# Side-chain choices for a minibinder against an FeS cluster biogenesis protein

The edge of a β-strand offers backbone hydrogen bonds to any partner that can line up beside it, but the partner's side chains must also suit the surroundings. On this target, a bacterial FeS cluster biogenesis domain-containing protein, those surroundings mixed hydrophobic side chains with acidic and basic ones. A binder had to cover the greasy surface without stranding charges away from water.

Target sequence: MIKLTESAVAKVAALARKESDKPFLRVGIAGGGCNGLSYKMRFVEAARKGDIFVDFGGAQVIVDSKSALYLKGTHLDYSDALISGGFKFSNPNATSSCSCGESFSV

Starting minibinder, 90 residues: GEKRAKKKIKKIAKKIIKELGLEFDEKTLKFMKEKDAIIGSFLVTKDIDMPDKVIEKVIEIAKEGKTSFRIYIEMKKGIYVFLFQNIYDQ

Predicted complex (target, then binder):
Amino acid sequence: MIKLTESAVAKVAALARKESDKPFLRVGIAGGGCNGLSYKMRFVEAARKGDIFVDFGGAQVIVDSKSALYLKGTHLDYSDALISGGFKFSNPNATSSCSCGESFSV
Amino acid sequence: GEKRAKKKIKKIAKKIIKELGLEFDEKTLKFMKEKDAIIGSFLVTKDIDMPDKVIEKVIEIAKEGKTSFRIYIEMKKGIYVFLFQNIYDQ
């Protein structure tokens, strides 16, 4: 299951309050080819069948069942640093790079 | 019908709980009807440190039983599973 740091929870909660009609953060995996996976995130209105809904005590996160398996051990962090700040994914299980190059930064 | 859908949901819920090595609190099993489906919800565990095991087991058993699901994890309260069974697919 995906985990959020305290910083990430606080930022997601703040963003959800600005987007009151789309309060849930959907996190997923998209991509193709060998090991070339990309993290995706967007705010949505509701969960669907086959989703995992996680309430982190301020941040309400939705993950589809397939993405949930790939997100095991994934941490979502947030940094407010001025130069390299923002949301950051890390996943020890994705340290194996695609044989065609680095298409998945963790 | 409804009765068969509820029986199937209860059977799948019991299998999930048993294969996780947990005790089923059948008092938490609630049924709702939505259009052409029965929805059964139940508490799996209050132990929020095992969500990966719950997710993996639910996917496995729901696929095997041909029933749809949703998992609801409340980090302070526990892990709940919702099973969806069409009342016409007996």

Every structure and outcome described here was computed, and none was measured.

In the starting model, the binder's third strand paired with the target from Gly50 to Asp55, while its second helix lay against target Met1, Ile52, Ser65, Leu69 and Lys72. Each mutant was made from the best design so far and compared with it.

## 1. Arg70Asn

Binder Arg70, in the third strand, rested against target Ala47 and hydrogen-bonded to the backbone of target Arg48. The complex bearing Arg70Asn was predicted to be far tighter than the starting one, and the change was kept.

Asn70 hydrogen-bonded to the backbones of target Arg48 and Asp51. A compact, neutral residue probably suited this loop better than a long, charged one.

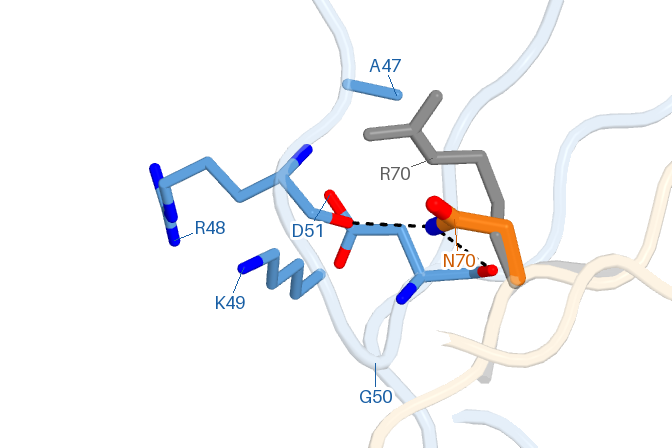
Arg70Asn beside target Ala47 to Asp51, with the old side chain gray, the new one orange and target residues blue. In every panel, a dashed line is a polar contact in that particular model; the discussion ignores those that don't recur across predictions.

## 2. Asp52Trp and Phe84Gln

Binder Asp52, in the second helix, touched target Met1 and Lys72 and hydrogen-bonded to the Met1 backbone. Binder Phe84, in the fourth strand, lay against target Lys49. Modeled together, the changes appeared to impair binding severely and were dropped.

No reliable pose emerged. Crowding by tryptophan or loss of the original contacts could have been responsible, but neither change was tested alone.

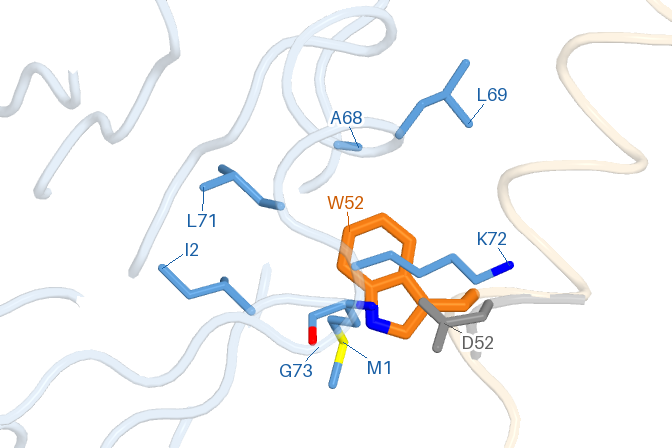
Asp52Trp laid onto the earlier design's pose, near target Met1, Leu69 and Lys72.

## 3. Ile73Val

Binder Ile73, in the third strand, touched target Met1 and Val54 and paired with the backbones of target Phe53 and Asp55. In a word, the prediction for Ile73Val was worse, so isoleucine stayed.

Valine, a carbon smaller, kept all the same partners, so the contacts did not explain the loss.

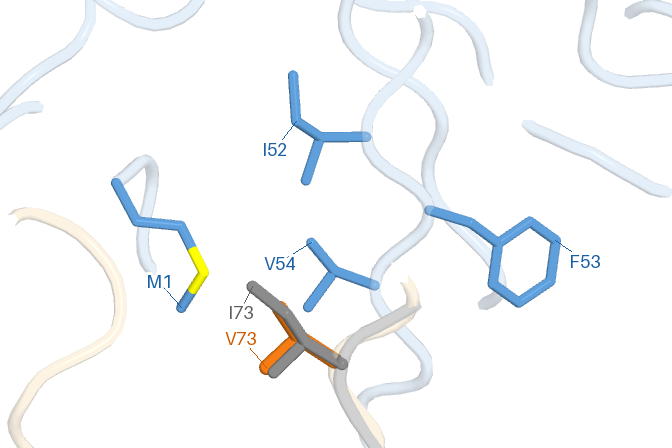
Ile73Val with target Met1, Ile52, Phe53 and Val54.

## 4. Ala37Glu

Binder Ala37, in the second strand, had no consistent contact with the target. Introducing Ala37Glu was predicted to raise binding, and it was carried forward.

Glu37 formed a salt bridge with target Lys49. The longer, acidic side chain apparently reached a positive charge that alanine could not use.

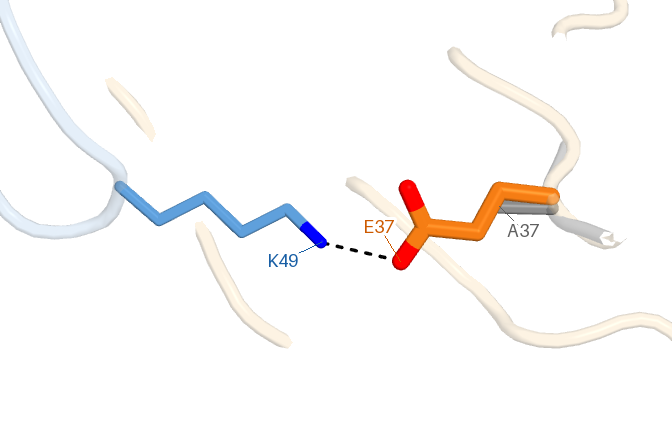
Ala37Glu with target Lys49.

## 5. Ser68Asp

Binder Ser68, in the third strand, sat against target Lys49. With Ser68Asp, the target was expected to be held about equally tightly, and serine was retained.

Asp68 touched the lysine without forming a salt bridge. Merely placing opposite charges near each other seemed insufficient.

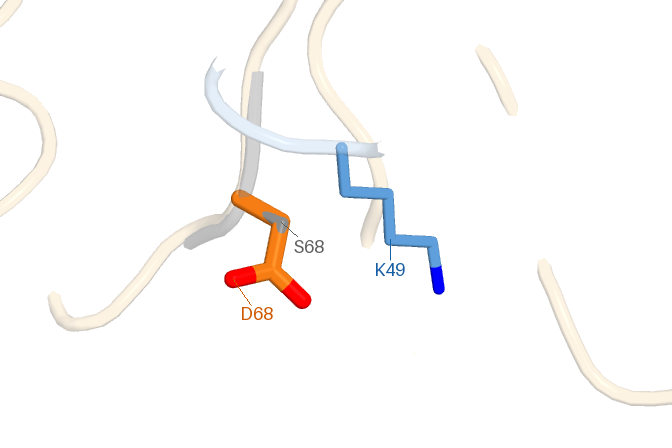
Ser68Asp with target Lys49.

## 6. Ile71Thr

Binder Ile71, midway along the pairing strand, made backbone hydrogen bonds with target Asp51 and Phe53 and leaned on target Ile52. The complex bearing Ile71Thr was predicted to be far looser than that of the best design so far, and the change was discarded.

The binder could not be placed with confidence. Threonine is branched like isoleucine but smaller and polar, suggesting that this position needed hydrophobic bulk.

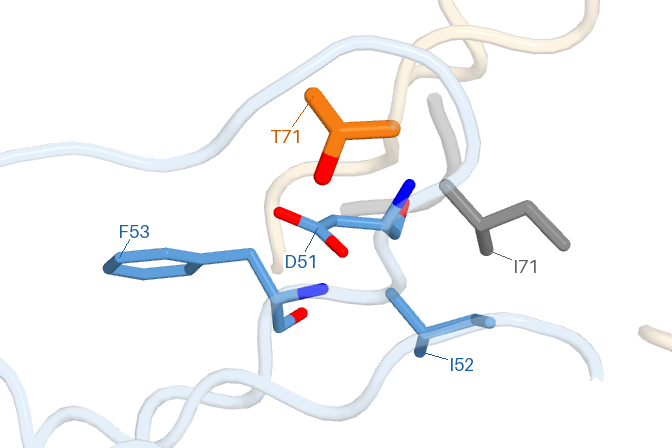
Ile71Thr laid onto the earlier design's pose, with target Asp51, Ile52 and Phe53.

## 7. Asn70Thr and Glu74Asp

Binder Asn70 hydrogen-bonded to the backbones of target Arg48 and Asp51. Farther along the strand, binder Glu74 sat near the like charge of target Asp55. The modeled pair appeared to leave binding essentially unaffected and was not kept.

Thr70 only grazed the target, and Asp74 preserved the charge conflict. Unless the changes offset each other, being small and neutral may have mattered more at position 70 than asparagine's hydrogen bonds.

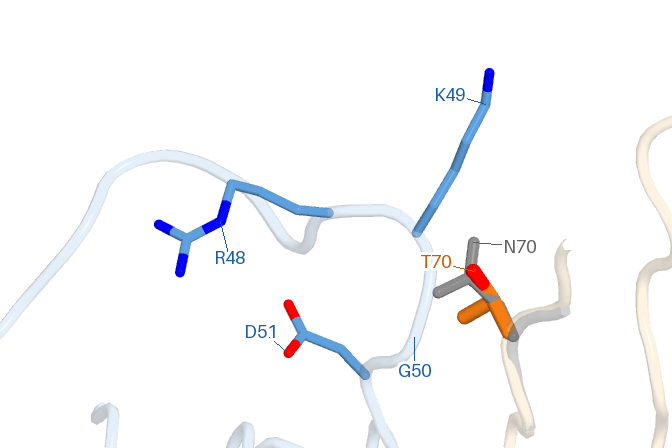
Asn70Thr with target Arg48, Lys49, Gly50 and Asp51.

## 8. Ile55Phe and Ile73Trp

Binder Ile55, in the second helix, touched target Ile52, while binder Ile73 met target Val54 within the strand pairing. The predicted verdict was much worse, and both isoleucines stayed.

Both aromatic residues kept those contacts and reached target Met1, which lost its contact with binder Pro51. The rings may have crowded this region, though their separate effects were unknown.

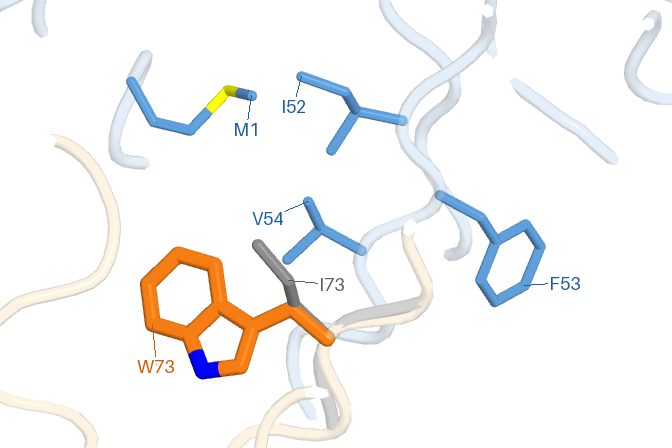
Ile73Trp with target Met1, Ile52, Phe53 and Val54.

## 9. Pro51Ala and Glu74Asn

Binder Pro51, in the second helix, touched target Met1, and binder Glu74 still faced target Asp55. Introducing Pro51Ala and Glu74Asn was predicted to raise binding, and both were adopted.

Ala51 kept the Met1 contact, while Asn74 only brushed Asp55. Relief of charge repulsion was a plausible cause, as was alanine's preference for helices, but neither change could be credited alone.

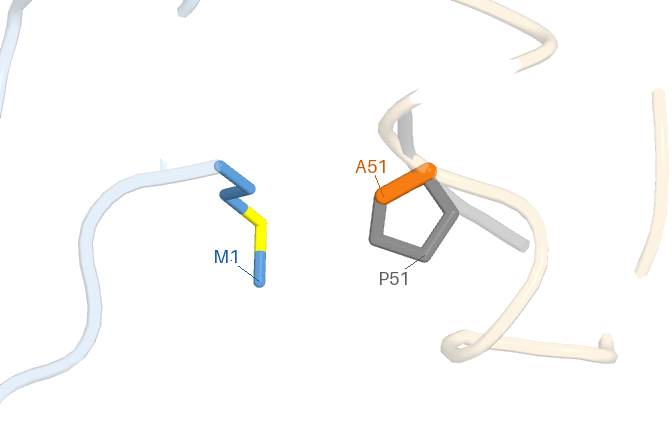
Pro51Ala with target Met1.

## 10. Met75Asn

Binder Met75, in the loop after the third strand, touched target Met1 and Phe56 and paired with the backbone of target Asp55. With Met75Asn, the target was expected to be held about as tightly, and methionine remained.

Asn75 made only slight contact with Asp55, but binder Asn74 now lay against that aspartate and hydrogen-bonded to it, perhaps compensating.

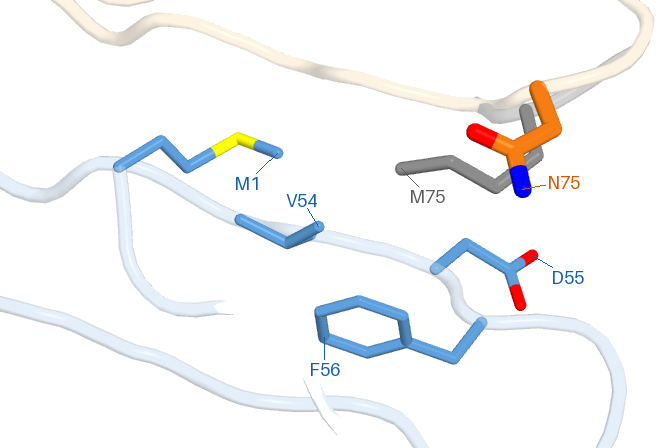
Met75Asn with target Met1, Val54, Asp55 and Phe56.

## 11. Ile73Val

Binder Ile73 now touched target Met1, Ile52 and Val54, in a design that had gained Glu37, Ala51 and Asn74 since mutant 3. The complex bearing Ile73Val was predicted to be about as tight as that of the best design so far, and the change was not adopted.

Val73 lost only the Ile52 contact. The contacts did not explain why valine was tolerated this time, although the intervening changes may have mattered.

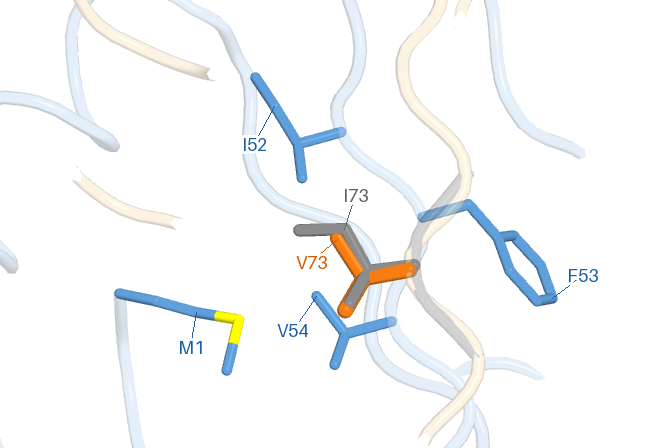
Ile73Val among target Met1, Ile52, Phe53 and Val54.

## 12. Ile59Arg

Binder Ile59, in the second helix, rested on the target's helical Ser65 and Leu69. As modeled, Ile59Arg appeared to make little difference to binding and was set aside.

Arg59 kept those contacts, hydrogen-bonded to Ser65 and reached target Lys66. Binder Ile55 also met target Ala68, and binder Glu56 met Leu69. The cost of ordering a flexible, charged side chain may have canceled these gains.

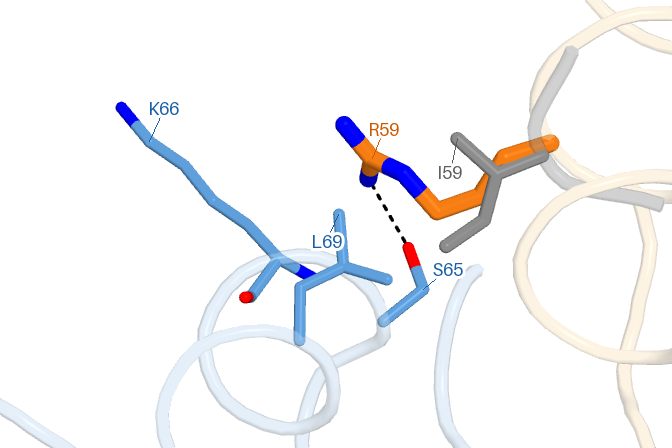
Ile59Arg with target Ser65, Lys66 and Leu69.

## 13. Asn70Glu

Binder Asn70 still hydrogen-bonded to the backbones of target Arg48 and Asp51. In short, the prediction for Asn70Glu was far worse, and asparagine stayed.

Glu70 touched target Arg48 and Lys49 and bonded to the Lys49 backbone instead. Since arginine had also fared poorly, this site probably disfavored long side chains of either charge.

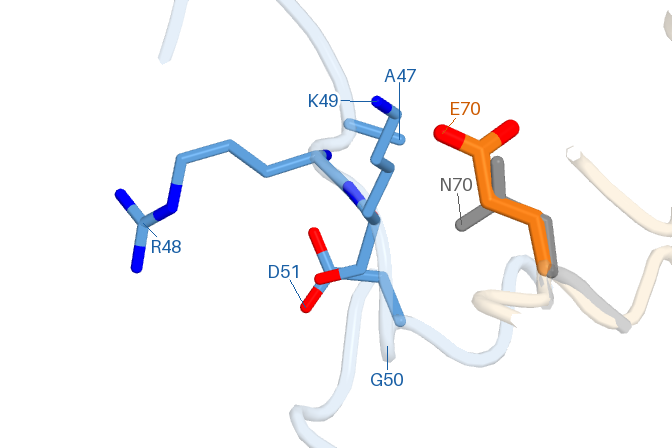
Asn70Glu beside target Ala47 to Asp51.

## 14. Ile71Asn

Binder Ile71 lay against target Ile52, between its backbone bonds to target Asp51 and Phe53. Introducing Ile71Asn was predicted to lower binding sharply, and it was rejected.

The model gave no dependable arrangement of the complex. As with threonine, a polar side chain seemed unable to supply the packing that supported the paired strands.

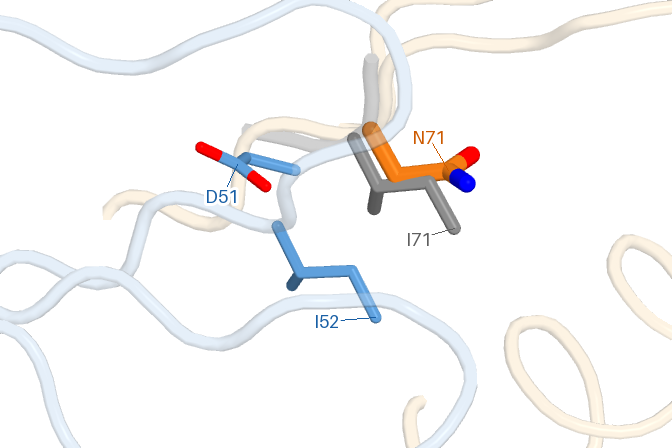
Ile71Asn laid onto the earlier design's pose, with target Asp51 and Ile52.

## 15. Asp52His and Ser68Lys

Binder Asp52 engaged target Met1 and Lys72, and binder Ser68 touched target Lys49. With both changes, the target was expected to be held far more weakly, so neither was kept.

His52 touched target Leu69 and Lys72 but lost Met1, while Lys68 stayed against Lys49. The salt bridge from binder Glu56 to Lys72 disappeared, binder Asn70 traded its bond to target Arg48 for one to Gly50, and binder Tyr72 gained one to target Asp55. Removing an acid and adding a base near target lysines was probably unfavorable, but the effects could not be separated.

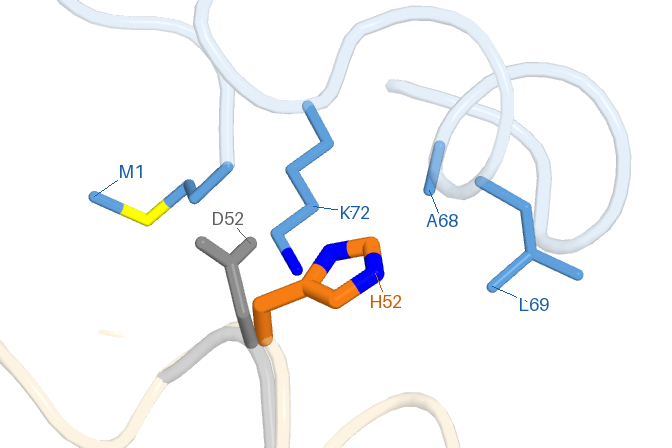
Asp52His with target Met1, Ala68, Leu69 and Lys72.

## 16. Ile48Lys and Tyr72Leu

Binder Ile48, in the second helix, scarcely reached target Met1, while binder Tyr72, in the third strand, lay against target Phe53. The complex bearing both changes was predicted to be far looser, and they were dropped.

Leu72 still touched Phe53, and Lys48 found no lasting partner on the target. The binder shifted, separating its Asp52, Ile59 and Phe69 from their packing partners, target Met1, Leu69 and Ser65 respectively. Either losing the aromatic ring or disturbing the helix could have caused this.

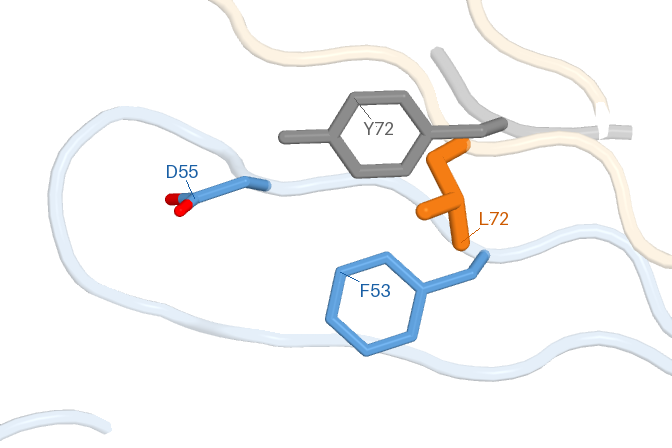
Tyr72Leu with target Phe53 and Asp55.

## The resulting design

Mutant 9 ranked best overall, carrying Ala37Glu, Pro51Ala, Arg70Asn and Glu74Asn. It was predicted to bind far better than the start, with a confidently modeled interface.

Final sequence: GEKRAKKKIKKIAKKIIKELGLEFDEKTLKFMKEKDEIIGSFLVTKDIDMADKVIEKVIEIAKEGKTSFNIYINMKKGIYVFLFQNIYDQ

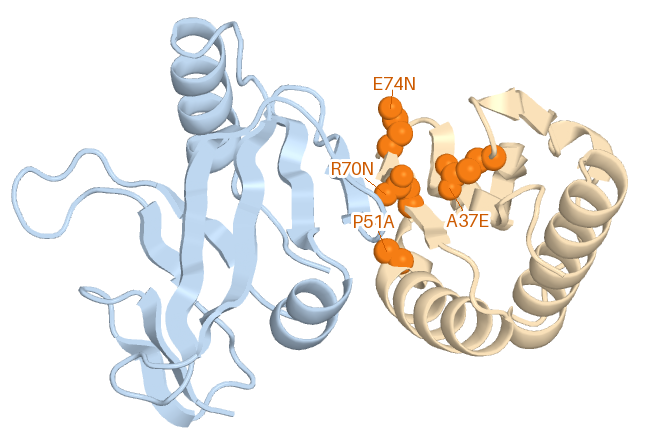
The final complex, with the target pale blue, the binder pale orange and side chains differing from the start as orange spheres.

## What this target wanted from a binder

The predictions favored a paired strand running from binder Phe69 to Met75, with hydrophobic Ile71 against target Ile52. Binder position 70 favored a compact, neutral residue, and isoleucine was the safest choice at 73. An acid at binder position 37 helped, apparently by reaching target Lys49, and Ala51 with neutral Asn74 helped as a pair.

The favored binder also retained acidic Asp52 and Glu56 near target Lys72, hydrophobic Ile55, and aromatic Tyr72 and Phe84, although none was tested alone. Binder positions 59, 68 and 75 each tolerated a substitution without benefit.

The predictions argued against polar residues at binder position 71 and long, charged ones at 70. From paired changes, they also disfavored aromatic bulk at 55 and 73, lysine at 48 with leucine at 72, and both combinations that removed Asp52.